The target surface poses a problem of charge. Much of it is arginine, with a histidine among them, so it is strongly basic. Yet the arginines sit beside a few acidic residues and small greasy patches. A binder needs acids to answer the positive charge, but also flat or greasy side chains to cover the long carbon stems of the arginines and the nonpolar spots between them.

The target is the HTH marR-type domain-containing protein from Bacteria, a family best known for DNA-binding transcription regulators. The binder is a nanobody, a single antibody domain that makes contact mainly through three loops, CDR1, CDR2 and CDR3. Every structure and outcome described here was computed, and none was measured in a laboratory.

Target sequence: MREVSNMLEAMELLRRRVHREMPIQHIVLLLTVAENPGITMPELVTRLDMPQGTVSRNVKILSSYVEWENGVARTRGRNLLRTLPDADNRHVLAVFLTGRGEALVQELGRTVGGSRSDGLAPKPVHRSDYAAGGLGLH

Starting nanobody: QVQLVETGGGLVQAGGSLRLSCATSGFEIPWFSMGWYRQAPGKERELVASILADGGTNYADSVKGRFTISRDNAKNTISLEMNSLKPDDTAVYYCNIDEDDYDDEDNWGQGTQVTVSS

A model of the two together, with the target as the first chain:
Amino acid sequence: MREVSNMLEAMELLRRRVHREMPIQHIVLLLTVAENPGITMPELVTRLDMPQGTVSRNVKILSSYVEWENGVARTRGRNLLRTLPDADNRHVLAVFLTGRGEALVQELGRTVGGSRSDGLAPKPVHRSDYAAGGLGLH
Amino acid sequence: QVQLVETGGGLVQAGGSLRLSCATSGFEIPWFSMGWYRQAPGKERELVASILADGGTNYADSVKGRFTISRDNAKNTISLEMNSLKPDDTAVYYCNIDEDDYDDEDNWGQGTQVTVSS
């Protein structure tokens, strides 16, 4: 039951920080990018068996984009992902986490693994054990 | 559960100032864009100001330069400082999450009445 409780806490973290009704396909896409930084949009289609239009729409929602509403420019999206032209094929986009995406995934990992998961004694798994560069990009 | 409680409204003379406050719970403010809205009698609710998760702000033309939206993450509150108030600013003011896919009518609070007299 501890593992179920950790998973519940991780899901509640997503609901508090991303969306109360976050679709599972967004979670899967986010975590796939976390495990495969720089994965391309076509590779996401193949890896997830997810149609191109769906991948494009989901990446957009999880990213940051500008939308005009009644003459006001508004930044939209979850700001968890970002895209760049792929280094090997500039006609496709490679997908990365933003700093906010990295921070969220790291907290999810801590939550699922539990502060007491692998060690019977606590280990320093918080941000101070890693370079601080992953913290400031929110 | 998402909860939003607006306070700080009242009756004020034209040219006066008010500061509205919005207490939030059920979500983490730094992760969302937030907005202040208003609804005058017989009119549709309209966005007045927004503050993005990254701190950027936007304002309706009718309030630009007079209103300031701000956020206090430690207190889980957002505020709207309203200066140079006009009778046309009379409305019930609401706060809410300002995201495309957040259109749940159950999130709205009771609002706070602002009345600006001549």

Residues are numbered sequentially along each chain, not by an antibody scheme. In the starting model, CDR1 lay over R16, R17 and R100 of the target, with W31 and F32 supplying aromatic surface. CDR3 brought the acids D98, E99, D100 and D101 to R74, R76, R78 and H19. Each design below was compared with the parent sequence, meaning the best one so far.

Design 1: N107D

The substitution N107D, in CDR3, came out level with the parent sequence in the prediction, so the parent stayed as it was. N107 had hydrogen-bonded to target R20, and D107 formed a salt bridge with it instead. The salt bridge between binder E99 and target R78 disappeared, which may have offset the gain.

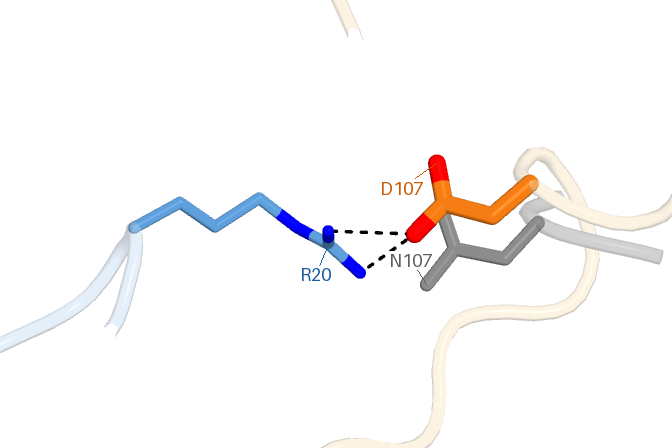
N107D near target residue R20, with the old side chain in gray, the new one in orange and the target in blue. Here and below, any dashes link polar atoms that lie close in one sampled model; some don't hold up in repeat predictions, and the text doesn't count them.

Design 2: S50H, L52E and Y102R

This design combined S50H and L52E in CDR2 with Y102R in CDR3. It was disfavored by the calculation, and the parent sequence was kept. Y102 had packed on target H19 and R20 and hydrogen-bonded to the backbone of R20. The variant gave no dependable binding arrangement, so its new contacts cannot be read. Placing a positive R102 near R20 probably invited repulsion, but the three changes were never separated.

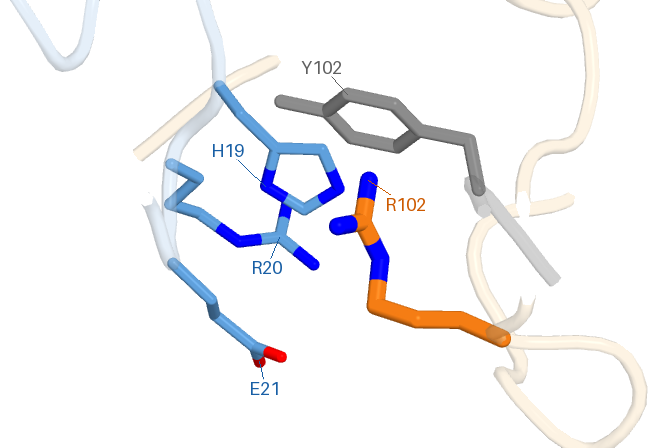
Y102R laid onto the earlier design's pose, near target residues H19, R20 and E21.

Design 3: P30V

P30V, in CDR1, came out behind in the prediction and was not carried forward. The backbone of P30 had hydrogen-bonded to target R100. V30 also has a backbone that could in principle do this, yet the model no longer settled on a reliable interface. The contacts do not explain why.

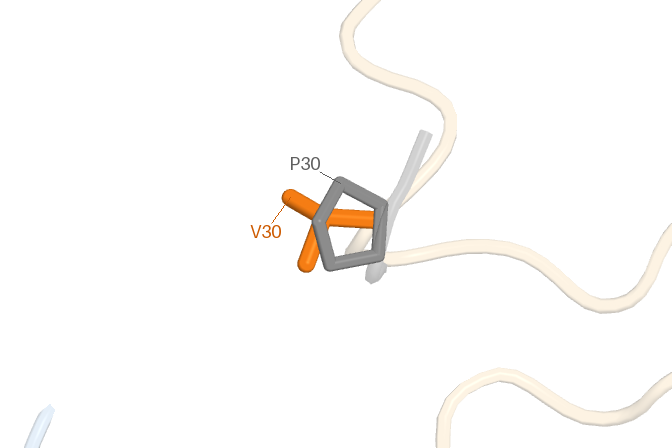
P30V, with no target residue close enough to be drawn.

Design 4: A53N, N58D and D101T

Two CDR2 substitutions, A53N and N58D, were joined by D101T in CDR3. The calculation disfavored the set, leaving the parent sequence unchanged. A53 and N58 had made only marginal contact, with target R100 and A73. D101 had done far more, hydrogen-bonding to and packing on H19 and forming a salt bridge with R78. T101 has no charge to offer R78, a likely handicap, though the trio hides each member's share.

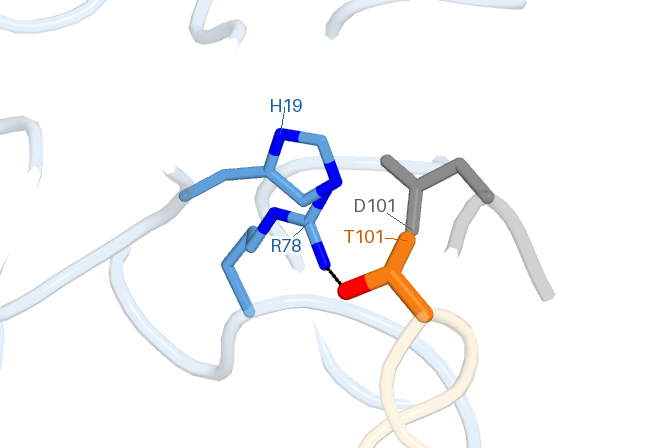
D101T near target residues H19 and R78.

Design 5: F32Y

With F32Y, in CDR1, the design came out behind in the prediction, and F32 was retained. The F32 ring had packed against R16, R17 and V18 of the target. Tyrosine keeps the ring but adds a polar hydroxyl, which may have suited this packed spot poorly. No trustworthy pose emerged to show where Y32 would go.

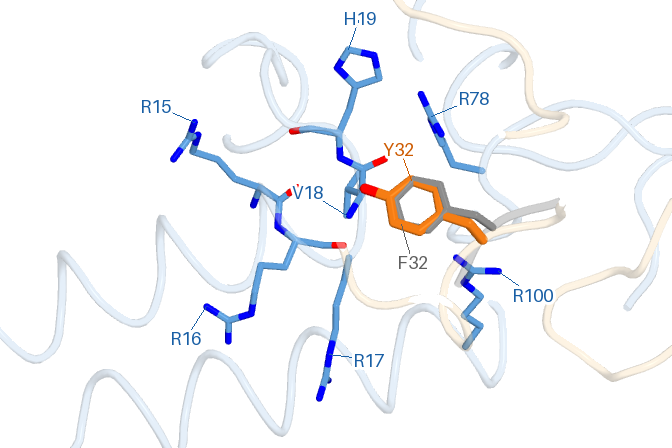
F32Y near target residues R15, R16, R17, V18, H19, R78 and R100.

Design 6: D98S

D98S, in CDR3, was neither favored nor disfavored by the calculation, and the parent sequence stood. D98 had formed salt bridges with target R74 and R76, as well as a backbone hydrogen bond to R76. S98 merely grazed R74 and T75. The nanobody also shifted: V2 gained packing on R20, while D101 lost its backbone hydrogen bond to H19 and Y102 its packing on R20. Neighboring acids such as D100 may have covered for the missing charge.

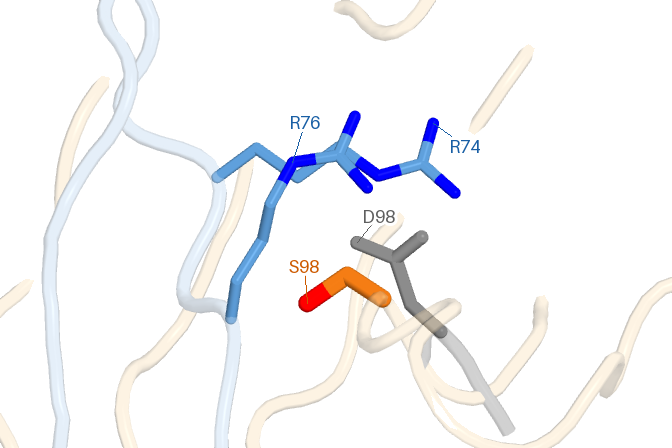
D98S near target residues R74 and R76.

Design 7: F27Q, S33N and D100E

Here F27Q and S33N changed CDR1 while D100E changed CDR3. The design was favored by the calculation, and all three substitutions entered the parent sequence. F27 had only brushed R16, whereas the Q27 side chain hydrogen-bonded to the backbone of target R15. N33, replacing a serine without steady contact, reached the backbone of T75.

At position 100, D100 had bonded to Y65 and R76 but sat near the like-charged E67. E100 touched R76 only lightly. Nearby, E99 gained packing on G77 and a hydrogen bond to its backbone. The new polar contacts in CDR1 may have helped, but the gain belongs to the group.

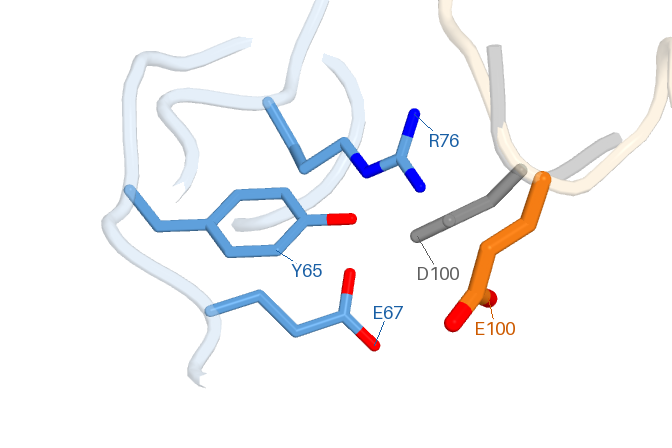
D100E near target residues Y65, E67 and R76.

Design 8: W31D

W31D, in CDR1, came out far behind in the prediction, so W31 remained. In the parent sequence W31 packed on target R17, R100 and L104, and its backbone hydrogen-bonded to R78 and R100. Aspartate could attract the arginines, but it is small and cannot replace that broad aromatic surface or suit the greasy L104. This probably explains why no dependable interface survived.

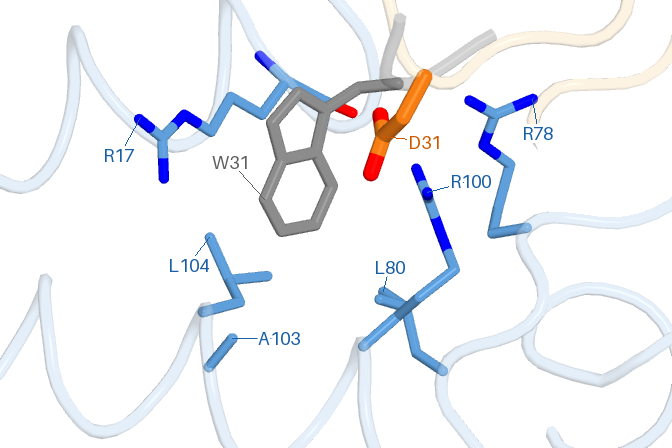
W31D laid onto the earlier design's pose, near target residues R17, R78, L80, R100, A103 and L104.

Design 9: A53I

A53I, in CDR2, was favored by the calculation and joined the parent sequence. A53 had barely reached target R100, while I53 packed on both R78 and R100. E99 also gained packing on R76, although N33 lost its bond to the T75 backbone and L47 its packing on R74. A larger nonpolar side chain probably covers the carbon stems of the two arginines better.

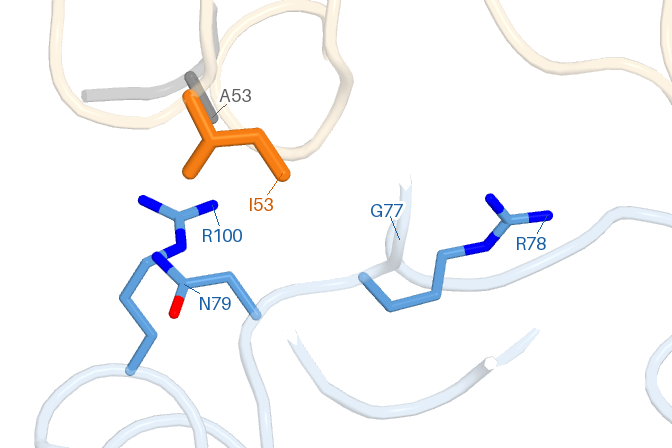
A53I near target residues G77, R78, N79 and R100.

Design 10: E28D, P30E and E99N

This design paired E28D and P30E in CDR1 with E99N in CDR3. It finished level with the parent sequence in the prediction and was not adopted. D28 kept every contact E28 had made with target R16 and R17. E30 formed a salt bridge with R100 in place of proline's backbone hydrogen bond. N99 gave up the salt bridge with R78 but bonded to H19 and R20.

The pose shifted as well: D98 lost its salt bridge with R74 while its backbone gained a hydrogen bond to R78. Gains and losses may have balanced.

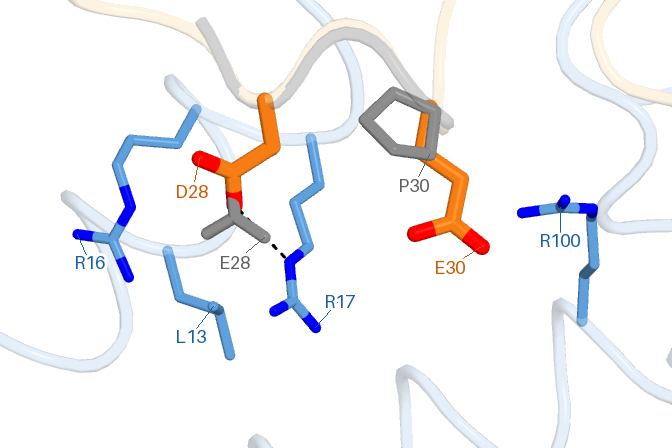
E28D and P30E near target residues L13, R16, R17 and R100.

Design 11: Q27F, I53V and D101P

Q27F in CDR1, I53V in CDR2 and D101P in CDR3 were tried together. The design came out far behind in the prediction, and none was kept. The parent had Q27 bonded to the R15 backbone, I53 packed on R78 and R100, and D101 engaging H19 and R78. Proline cannot supply D101's charge, a plausible part of the loss, but no reliable pose remained to apportion it.

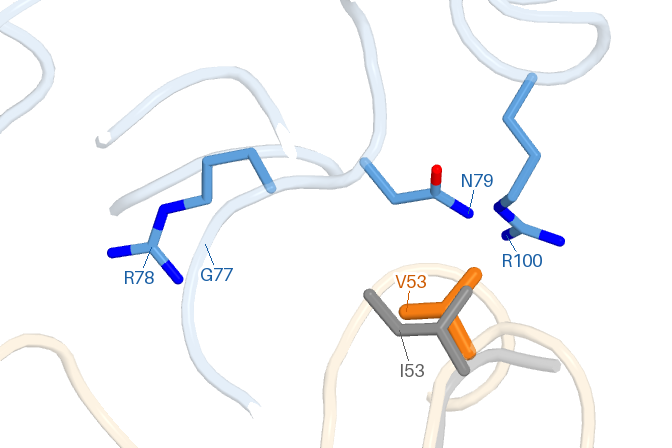
I53V near target residues G77, R78, N79 and R100.

Design 12: G26F, Q27D and D101H

G26F and Q27D altered CDR1, and D101H altered CDR3. The calculation strongly disfavored this combination, and the parent sequence was retained. G26 had only skimmed target R16, while Q27 bonded to the R15 backbone. D101 paired with R78 and packed on H19. Histidine lacks the negative charge needed for that pairing, which may have hurt, though the other two changes could have contributed.

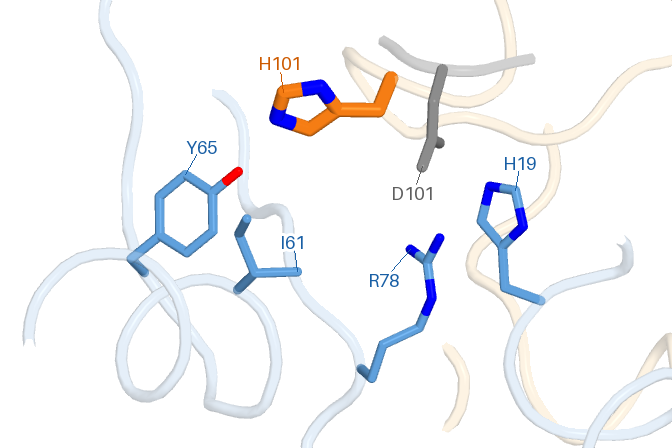
D101H laid onto the earlier design's pose, near target residues H19, I61, Y65 and R78.

Design 13: E28W, L52Q and E99W

E28W in CDR1, L52Q in CDR2 and E99W in CDR3 made up this design. It fell far behind the parent sequence in the prediction and was dropped. E28 had formed salt bridges with target R16 and R17, E99 had formed one with R78, and L52 had packed on T75. Two acids facing arginines became uncharged tryptophans, a likely cause of the missing interface, though L52Q cannot be excluded.

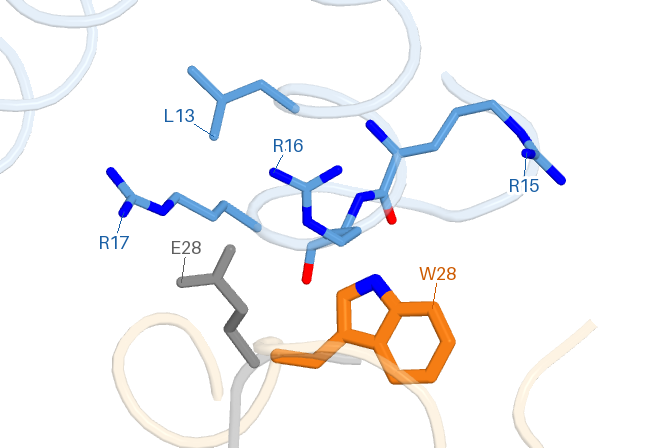
E28W laid onto the earlier design's pose, near target residues L13, R15, R16 and R17.

Design 14: E28D, L52A and T57I

E28D, in CDR1, was combined with L52A and T57I in CDR2. The design came out ahead in the prediction, and all three became part of the parent sequence. D28 again preserved the contacts with target R16 and R17, and A52 still packed on T75. I57, like T57, made no steady contact.

The pose shifted, giving N33 bonds to R74 and T75, but D98 lost its salt bridge with R74. The smaller A52 may have eased the fit, yet nothing isolates its effect.

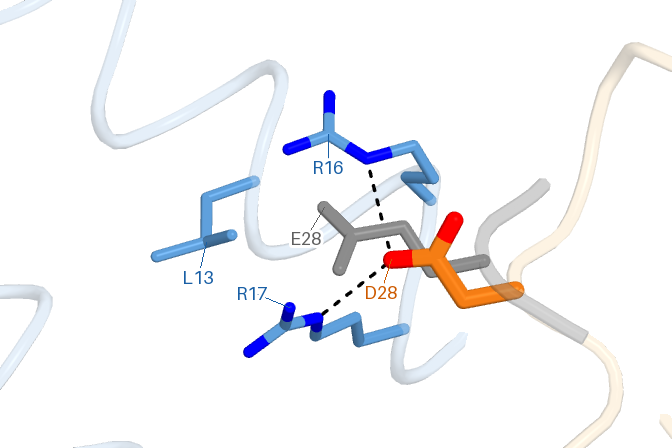
E28D near target residues L13, R16 and R17.

Design 15: G56I

G56I, in CDR2, made no real difference in the calculation, and G56 stayed. Neither residue held a steady contact with the target. Added greasy bulk probably gained nothing because it met no partner there.

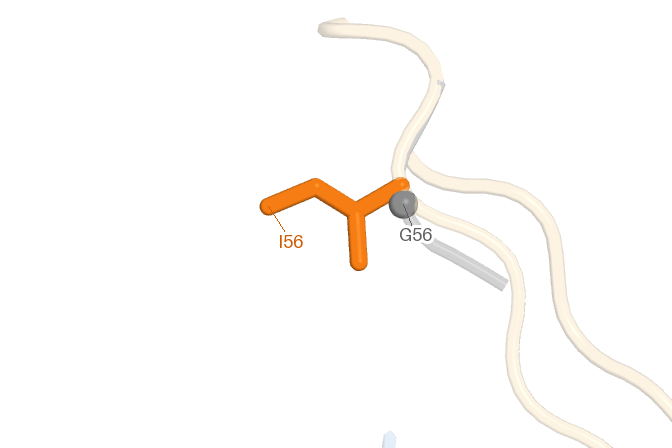
G56I, with no target residue close enough to be drawn.

Design 16: N96D

For N96D, in CDR3, the prediction again showed no clear change, so the parent sequence kept N96. That residue hydrogen-bonded to target R74 through both backbone and side chain, and D96 formed a salt bridge with the same arginine. One polar link probably stood in for the other.

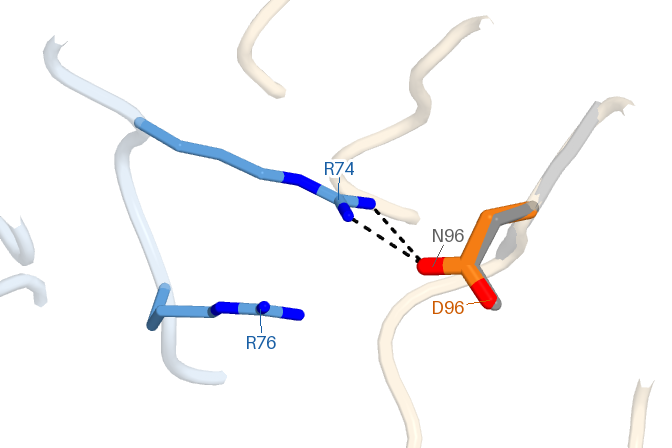
N96D near target residues R74 and R76.

Design 17: P30E

P30E, in CDR1, was tested alone this time. It was favored by the calculation and carried forward. E30 retained the backbone hydrogen bond to target R100 that P30 had made. Elsewhere, the E99 side chain gained a hydrogen bond to the R20 backbone, and the E100 backbone gained one to R76, while L47 lost packing on E69. A negative charge near R100 may help, although this model showed no salt bridge between them.

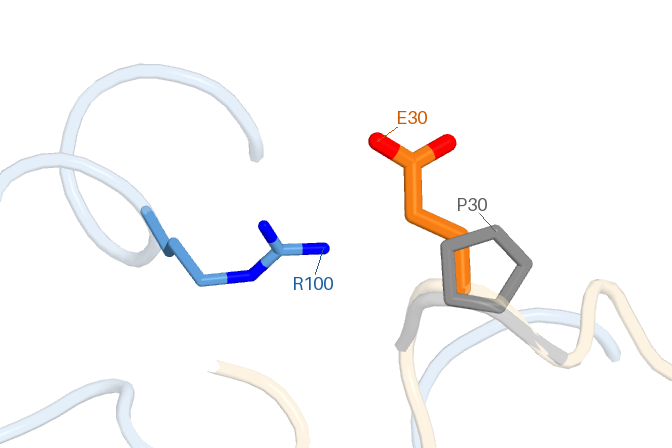
P30E near target residue R100.

The best design overall

The sequence with P30E was the best of the series, and the calculation placed it far ahead of the starting nanobody.

Final nanobody: QVQLVETGGGLVQAGGSLRLSCATSGQDIEWFNMGWYRQAPGKERELVASIAIDGGINYADSVKGRFTISRDNAKNTISLEMNSLKPDDTAVYYCNIDEEDYDDEDNWGQGTQVTVSS

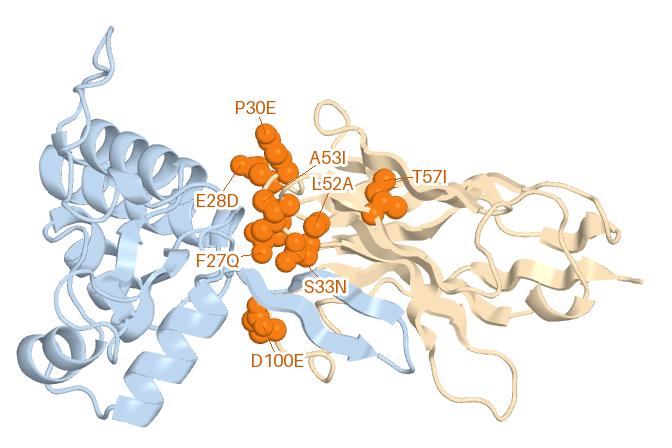
The whole final complex, with the target in pale blue, the binder in pale orange and the side chains that differ from the start shown as orange spheres.

What this target wants from a binder

The predictions favor an aromatic anchor in CDR1. W31 covers R17, R100 and L104, and replacing it alone with aspartate was costly. F32 packs beside R16, R17 and V18, where even the modest change to tyrosine was disfavored. Position 53 favors a sizeable nonpolar side chain: isoleucine beat alanine on its own. Asparagine and valine there appeared only in failing combinations, so their own effects are unknown.

Around these anchors, acids suit the arginines. Position 28 accepted glutamate or aspartate against R16 and R17. Glutamate at position 30 came out ahead when tested alone, whereas valine fell behind. In CDR3, E99 and E100 face R20 and R76 in the final model. Not every acid is essential, since D98S cost nothing clear, and N96D and N107D showed that extra charge need not help.

Some warnings are less certain because substitutions came together. Replacing D101 with threonine, proline or histidine always accompanied a loss, so keeping the aspartate is prudent. Tryptophan at positions 28 and 99, arginine at 102, and glutamate or glutamine at 52 also appeared only in disfavored groups. Position 56 made no steady contact, so effort is better spent elsewhere. In short, the predictions favor greasy and aromatic cover over the arginine stems, with acids placed around it.